# A nanobody against a Bacteroidota two-component transcriptional regulator

The target, a Bacteroidota two-component regulatory protein or one domain of it: MQRKATDTVADSKQFEFKIGRFDLNSKLRFLKLDGGEPSKLSPKENELLRLLALHENDLMPRELALTKIWRDDNYFTSRSMDVYIAKLRKYLKPDPNVEILNIHGEGFRLVINNK

The starting nanobody: DVQLVESGGGSVQAGGSLRLSCAASGRPLSRLMMAWFRQAPGKEREFVVAIDGSDGTASYADSVKGRFTISVDNAKDTVYLQMNSLKPEDTAVYYCAAQIPDDDDGPTEYYWGLGTQVTVSS

In silico complex, binder last:
């Protein structure tokens, strides 16, 4: 008997998220800081941030992201995802309480320190 | 639908430098995720670096961090790989590769160049 699948979170119908000082509208691909002017995310940036937010403070498995977003889990797609993680880190940098952690060999975790 | 042509390979002594170029056609570089891979004799192809052509965000393999620098020239649709402090272990055929980062047509498609030889002598 295997452990429960984690992809039930990925089937969520939640599309709006509060990420520290940011608001994500993943239907419109808008990311706002402090209610300000929205920045438009690319499709993969948007889907990746949404998936991280759905797993807030928990592991987002690398395999899940590659399968759901890239629709292919291979060497090149895995490295392409690393570029997108770097882009998201840049976008979220204005709020030091928001951090994307690399969980070595397993995936990433979006951490929001609310204290 | 995307064609890639590498150039700039050659022979150099350890500690030397080379600059590789990859010219892309068929689609603007700003709409491609670009990468360099390399393959040494008798080894599997390994990742070197990837870069988003639109904004220059890059991710490097640990083995080349601090020695290799990737850059883009959108006016020429060309990606450059500046390779410094070269070691004999960097000897390989270097391949330019591309993908369309927001393609919804199923699994991600890859485009590959024919490769350029880099030889680093001790």
């Amino acid at each position: 008997m295997q452990r429960k699948a984690t992809d039930t979170v990925a089937d969520s119908k939640q599309f709006e998220f509060k990420i520290g000082r940011f608001d994500l509208n993943s239907k419109l691909r808008f990311l706002k800081l402090d209610g300000g002017e929205p920045s438009k995310l690319s499709p993969k940036e948007n889907e990746l941030l949404r998936l991280l937010a759905l797993h807030e403070n928990d592991l987002m498995p690398r395999e899940l992201a590659l399968t759901k977003i890239w629709r292919d889990d291979n060497y090149f797609t895995s490295r392409s995802m690393d570029v997108y993680i770097a882009k998201l880190r840049k976008y979220l940098k204005p709020d030091p309480n928001v951090e994307i952690l690399n969980i070595h060999g397993e995936g990433f975790r979006l951490v929001i320190n609310n204290k | 639908d995307v064609q890639l042509v590498e150039s700039g390979g050659g022979s150099v002594q350890a500690g030397g430098s080379l600059r590789l170029s990859c010219a892309a056609s068929g689609r603007p570089l700003s709409r491609l995720m670009m990468a360099w891979f390399r393959q040494a004799p008798g080894k599997e192809r390994e990742f070197v670096v990837a870069i988003d052509g639109s904004d220059g965000t890059a991710s490097y393999a640990d083995s080349v961090k601090g020695r290799f620098t990737i850059s883009v020239d959108n006016a020429k649709d060309t990606v450059y790989l500046q390779m410094n402090s070269l070691k004999p272990e960097d000897t390989a055929v270097y391949y330019c590769a591309a993908q369309i980062p927001d393609d919804d047509d199923g699994p991600t498609e890859y485009y590959w160049g024919l490769g350029t030889q880099v030889t680093v002598s001790s």

The site was largely helical. Target Y75 and F76 met the nanobody's framework and CDR3, target D82 to K90 lay against CDR1 and CDR2, and target P43, K44 and W70 met CDR3. Numbering runs sequentially along each chain and follows no antibody scheme.

All structures and binding outcomes here came from computation, not experiment. Each variant was compared with its parent, the best design up to that point.

## The CDRs and the helical face

G106L changed a CDR3 glycine that grazed target W70 and R71. It was predicted to be binding-neutral and was not kept. The leucine found no lasting partner, so its greasy bulk apparently went unused.

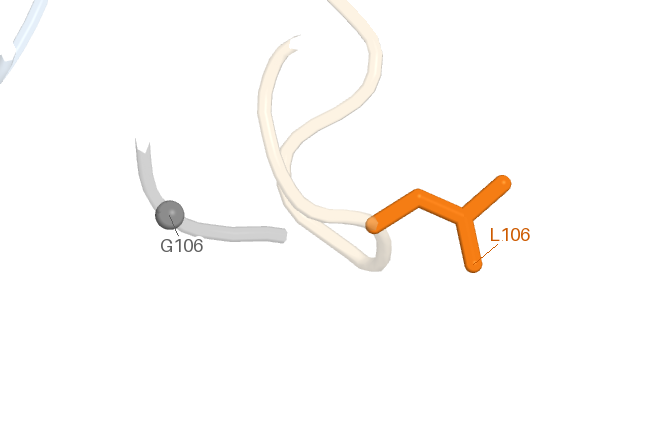
G106L, with the old binder laid onto the new pose and no target residue close enough to draw; close-ups show old side chains gray, new ones orange and target residues blue. The close-ups each come from a single predicted structure, whose polar contacts are dashed; some don't hold up in repeat predictions, and the text doesn't count them.

A98E replaced a CDR3 alanine at the fringe of target F76. In the model, this variant seemed to bind less strongly than the parent. It could not be placed reliably on the target, perhaps because a longer, charged side chain did not fit there.

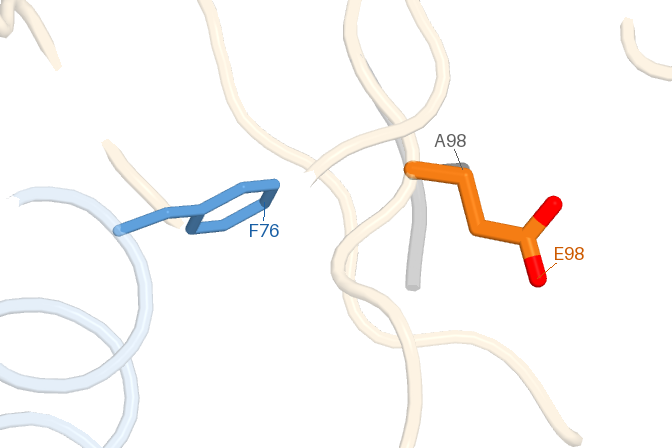
A98E beside target F76, with the variant laid onto the earlier pose.

M33W/Q99H/T108H altered a CDR1 methionine resting on target V83 and Y84, a CDR3 glutamine that met target F76 and hydrogen-bonded to S80, and a CDR3 threonine bonded to the target's W70 backbone. Predicted binding went down, and no trustworthy pose emerged. Three rigid rings may have crowded the interface, but none could be blamed individually.

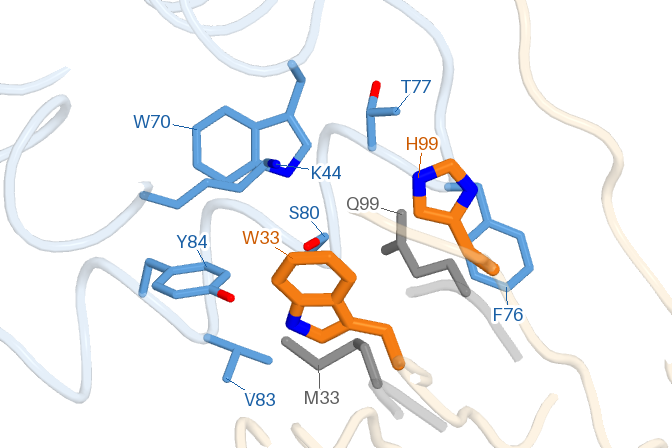
M33W and Q99H with target K44, W70, F76, T77, S80, V83 and Y84.

Y110F removed the hydroxyl from a CDR3 tyrosine lying against target F76. The calculation suggested unchanged binding, so the parent stayed. Phenylalanine kept that contact, implying that the hydroxyl contributed little.

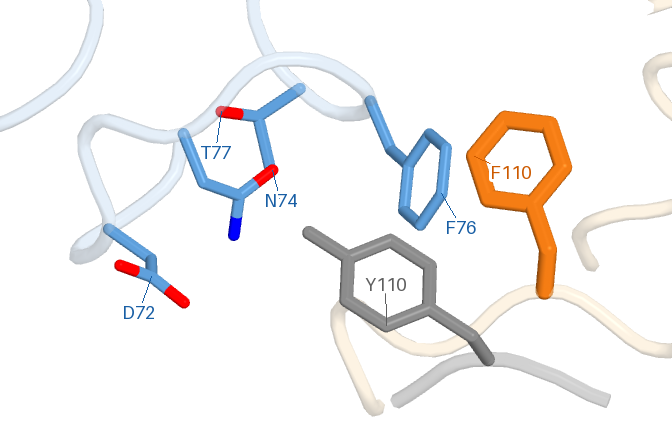
Y110F with target D72, N74, F76 and T77.

T57R/D102G changed two residues. CDR2's T57 had leaned on target V83, A86 and K87 and hydrogen-bonded to K90, while CDR3's D102 had touched target P43 and bonded to the K44 backbone. The pair was a predicted loss for binding and left the pose uncertain. Arginine may have been repelled by the target's lysines, although the glycine's effect could not be separated out.

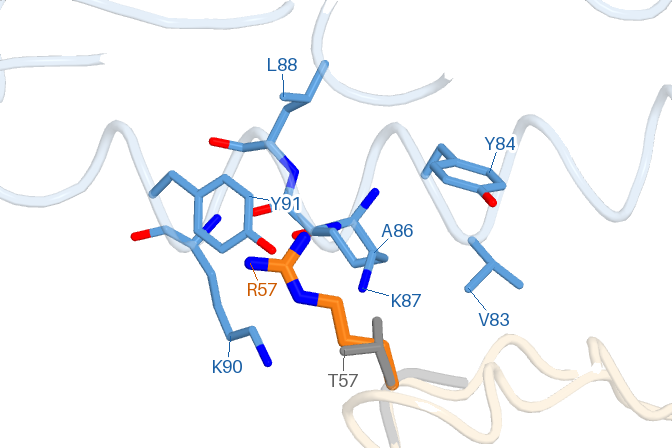
T57R, laid onto the earlier pose, with target V83, Y84, A86, K87, L88, K90 and Y91.

## Around target F76 and K87

A97N replaced a CDR3 alanine in contact with target F76. This variant was expected to bind more strongly and became the parent. The asparagine made no consistent contact with the target, leaving the gain unexplained.

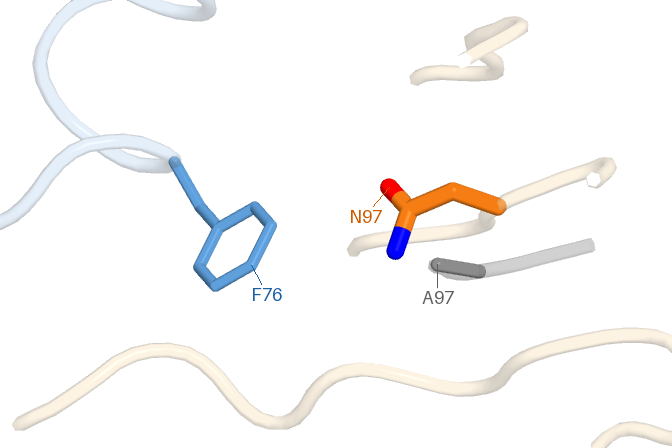
A97N beside target F76.

N97A/Y110I reversed that change and replaced the tyrosine, which in this parent touched target F76 and hydrogen-bonded to N74. Computed binding went up, and both changes were kept. Binder A97 and I110 both met target F76, as did binder A35 and Q99 again, while W112 let go of it. Binder D102 regained target P43. Since only Y110I now distinguished the design from the start, the net gain pointed to isoleucine, whose compact, branched shape may have suited the target's ring.

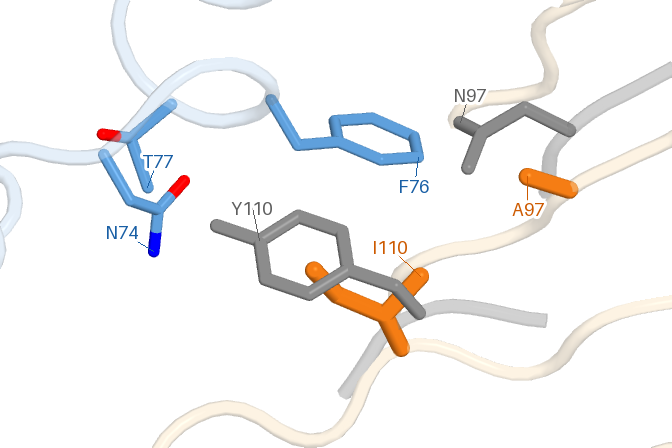
Y110I and N97A with target N74, F76 and T77.

R31S/T57I/T108S changed two residues then lacking regular target contacts, R31 in CDR1 and T108 in CDR3, plus the threonine touching target V83, A86, K87 and K90. Modelling suggested better binding, and all three were carried forward. Neither serine engaged the target. I57 gave up the K90 hydrogen bond and sat against target A86 and K87. Isoleucine plausibly suited alanine's methyl and lysine's hydrocarbon stem, but the credit belonged to the group.

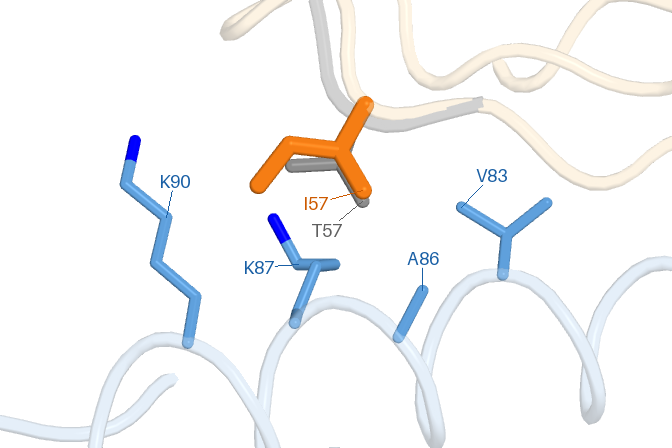
T57I with target V83, A86, K87 and K90.

S59G/D102E/I110L altered a CDR2 serine against target D82 and V83, the aspartate on target P43, and the isoleucine on target F76. This was a large predicted loss for binding. G59 only skimmed its partners, E102 had none, and L110 still reached F76. Binder P107 also left target R71. Thinner packing in several places may have added up, but no change was isolated.

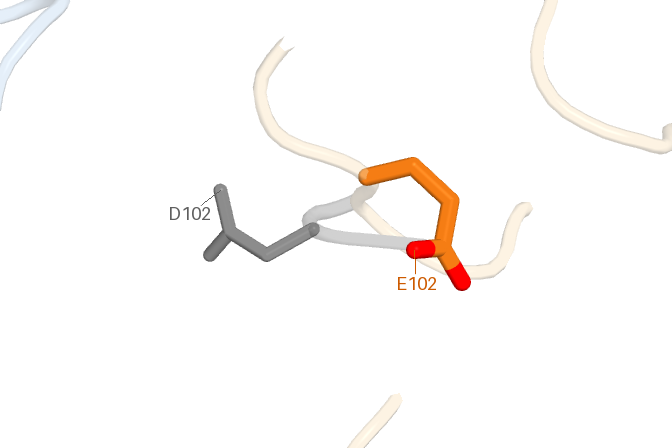
D102E, with the old binder laid onto the new pose and no target residue close enough to draw.

A98V enlarged the alanine at the edge of target F76. The modelled variant seemed to bind far less strongly than the parent. Valine still only brushed F76, and binder P107 lost target R71. Together with A98E, this suggested that position 98 had little spare room and that extra bulk disturbed CDR3.

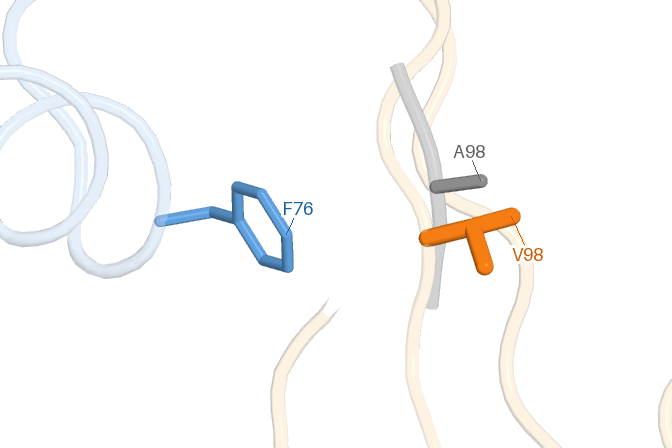
A98V beside target F76.

## CDR3 and its surroundings, from target P43 to R71

D102M replaced the aspartate touching target P43. Predicted binding stayed put, as did the parent. M102 hydrogen-bonded to target Y84 through its backbone, and binder I57, Q99 and D103 gained contacts with target K90, S80 and S42 respectively, while binder M33 lost target F76. These shifts apparently evened out, and the acid seemed dispensable.

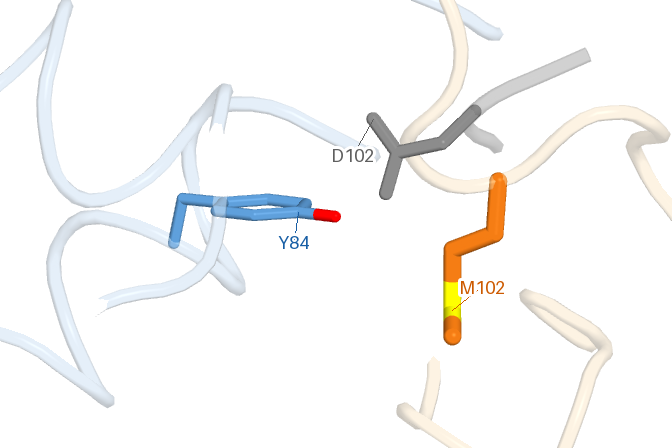
D102M beside target Y84.

P107F replaced a CDR3 proline resting against target R71. The calculation suggested poorer binding. The phenylalanine held no stable contact, and the loop may also have missed proline's restraint on its backbone.

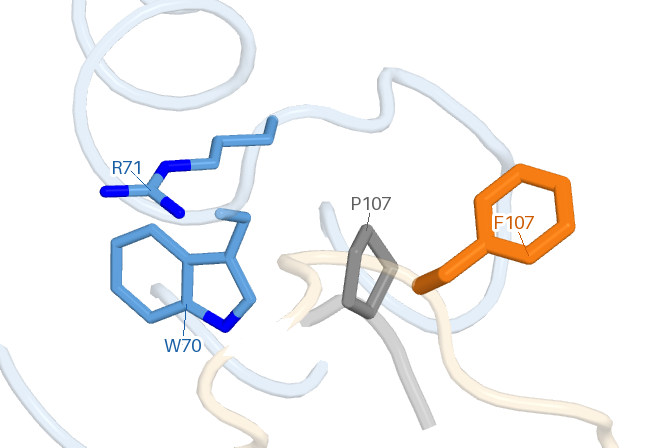
P107F with target W70 and R71.

D104G/D105Y changed two CDR3 aspartates that had no regular target partners. It was a computed loss for binding. G104 formed a backbone hydrogen bond to target R71, which Y105 just grazed, and binder M33 gained target S80, but binder P107 lost R71. Removing two negative charges near a basic surface, or loosening the loop, may have outweighed the new contacts.

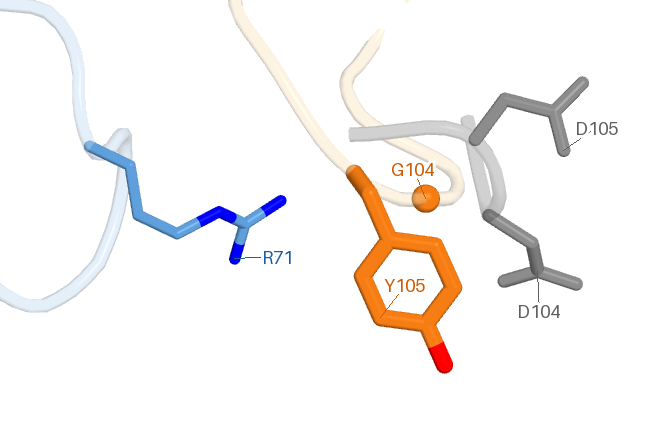
D104G and D105Y beside target R71.

P101N replaced a CDR3 proline whose backbone hydrogen-bonded to target K44. This variant was predicted to bind more strongly and became the parent. N101 hydrogen-bonded to target Y84, and binder M33 gained target S80. An amide can donate or accept a hydrogen bond, which likely made it a good partner for the tyrosine hydroxyl.

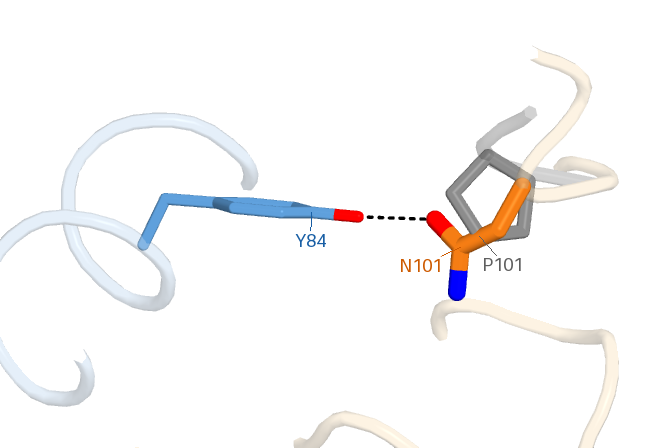
P101N beside target Y84.

M34I changed a CDR1 methionine with no sustained target contact. Modelled binding held level, and the change was dropped. Isoleucine also stayed clear of the target, as expected at a position that usually faces the nanobody's core.

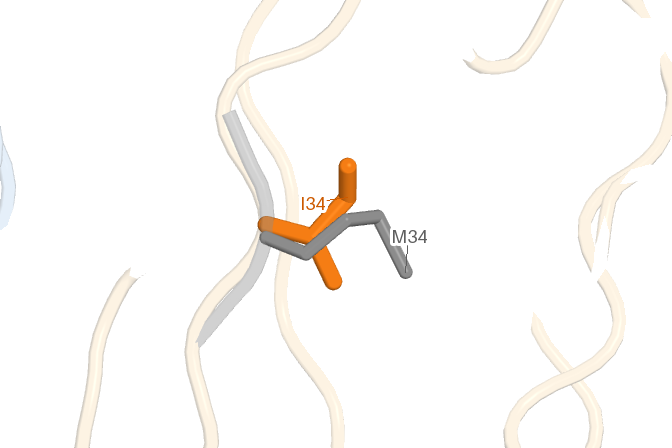
M34I, with no target residue close enough to draw.

G106Y replaced the glycine that now grazed only target R71. The prediction suggested better binding, and the change was kept. Y106 lay against R71 and hydrogen-bonded to its backbone. Binder I110 gained target Y75, while binder P107 left R71. Tyrosine offered a flat ring and a hydroxyl, which may explain why it helped where leucine, in an earlier parent, had not.

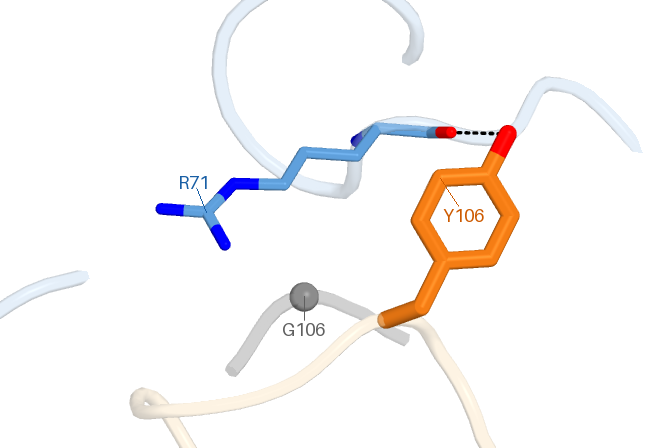
G106Y beside target R71.

A58T/Y106H/P107F altered a CDR2 alanine skimming target V83 and A86, the tyrosine on target R71, and the proline now against target D72 and T77. It was a large predicted loss for binding. T58 remained marginal, H106 touched R71 without the hydrogen bond, and F107 had no lasting partner. Binder I57 gained target V83, but I110 lost target Y75. P107F had been unfavorable alone and probably contributed, though the shares were unknown.

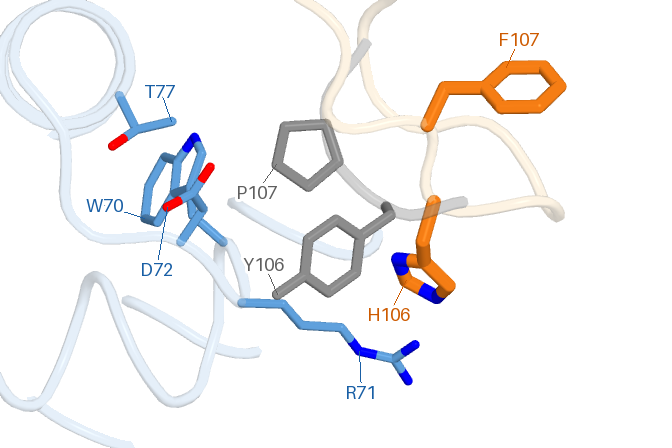
Y106H and P107F with target W70, R71, D72 and T77.

## The whole interface

The best design carried R31S/T57I/P101N/G106Y/T108S/Y110I. It had a confidently modelled interface and far better predicted binding than the start.

Its sequence: DVQLVESGGGSVQAGGSLRLSCAASGRPLSSLMMAWFRQAPGKEREFVVAIDGSDGIASYADSVKGRFTISVDNAKDTVYLQMNSLKPEDTAVYYCAAQINDDDDYPSEIYWGLGTQVTVSS

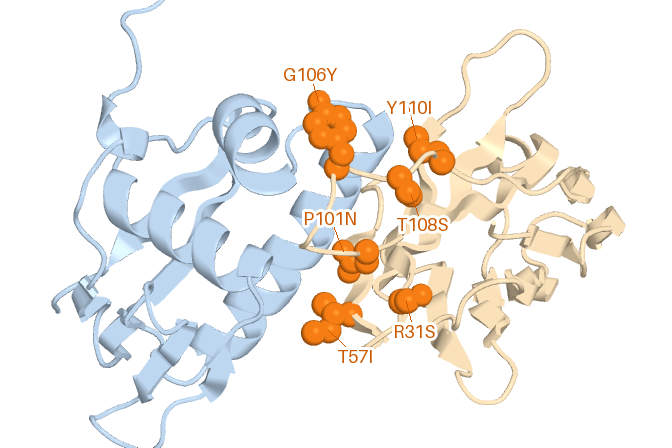
The final complex, with the target pale blue, the binder pale orange and side chains differing from the start as orange spheres.

The predictions favored a largely nonpolar cradle for target Y75 and F76, built from binder M33, A35, F37, A97, Q99, I110 and W112, with isoleucine preferred to tyrosine at 110. In CDR3 they favored an amide at 101 for target Y84, tyrosine at 106 for target R71, and proline at 107. Along the helix, the best model placed binder M33 and S59 against target V83 and I57 against target A86 and K87. Binder D52 and D55 formed salt bridges with K87, although neither was varied and D55 also sat near the like charge of target E45.

The predictions disfavored enlarging binder A98 or putting phenylalanine at 107. With less certainty, because these changes came in groups, they also argued against rings at 33, 99 and 108, arginine at 57, glycine at 59, and removing both acids at 104 and 105.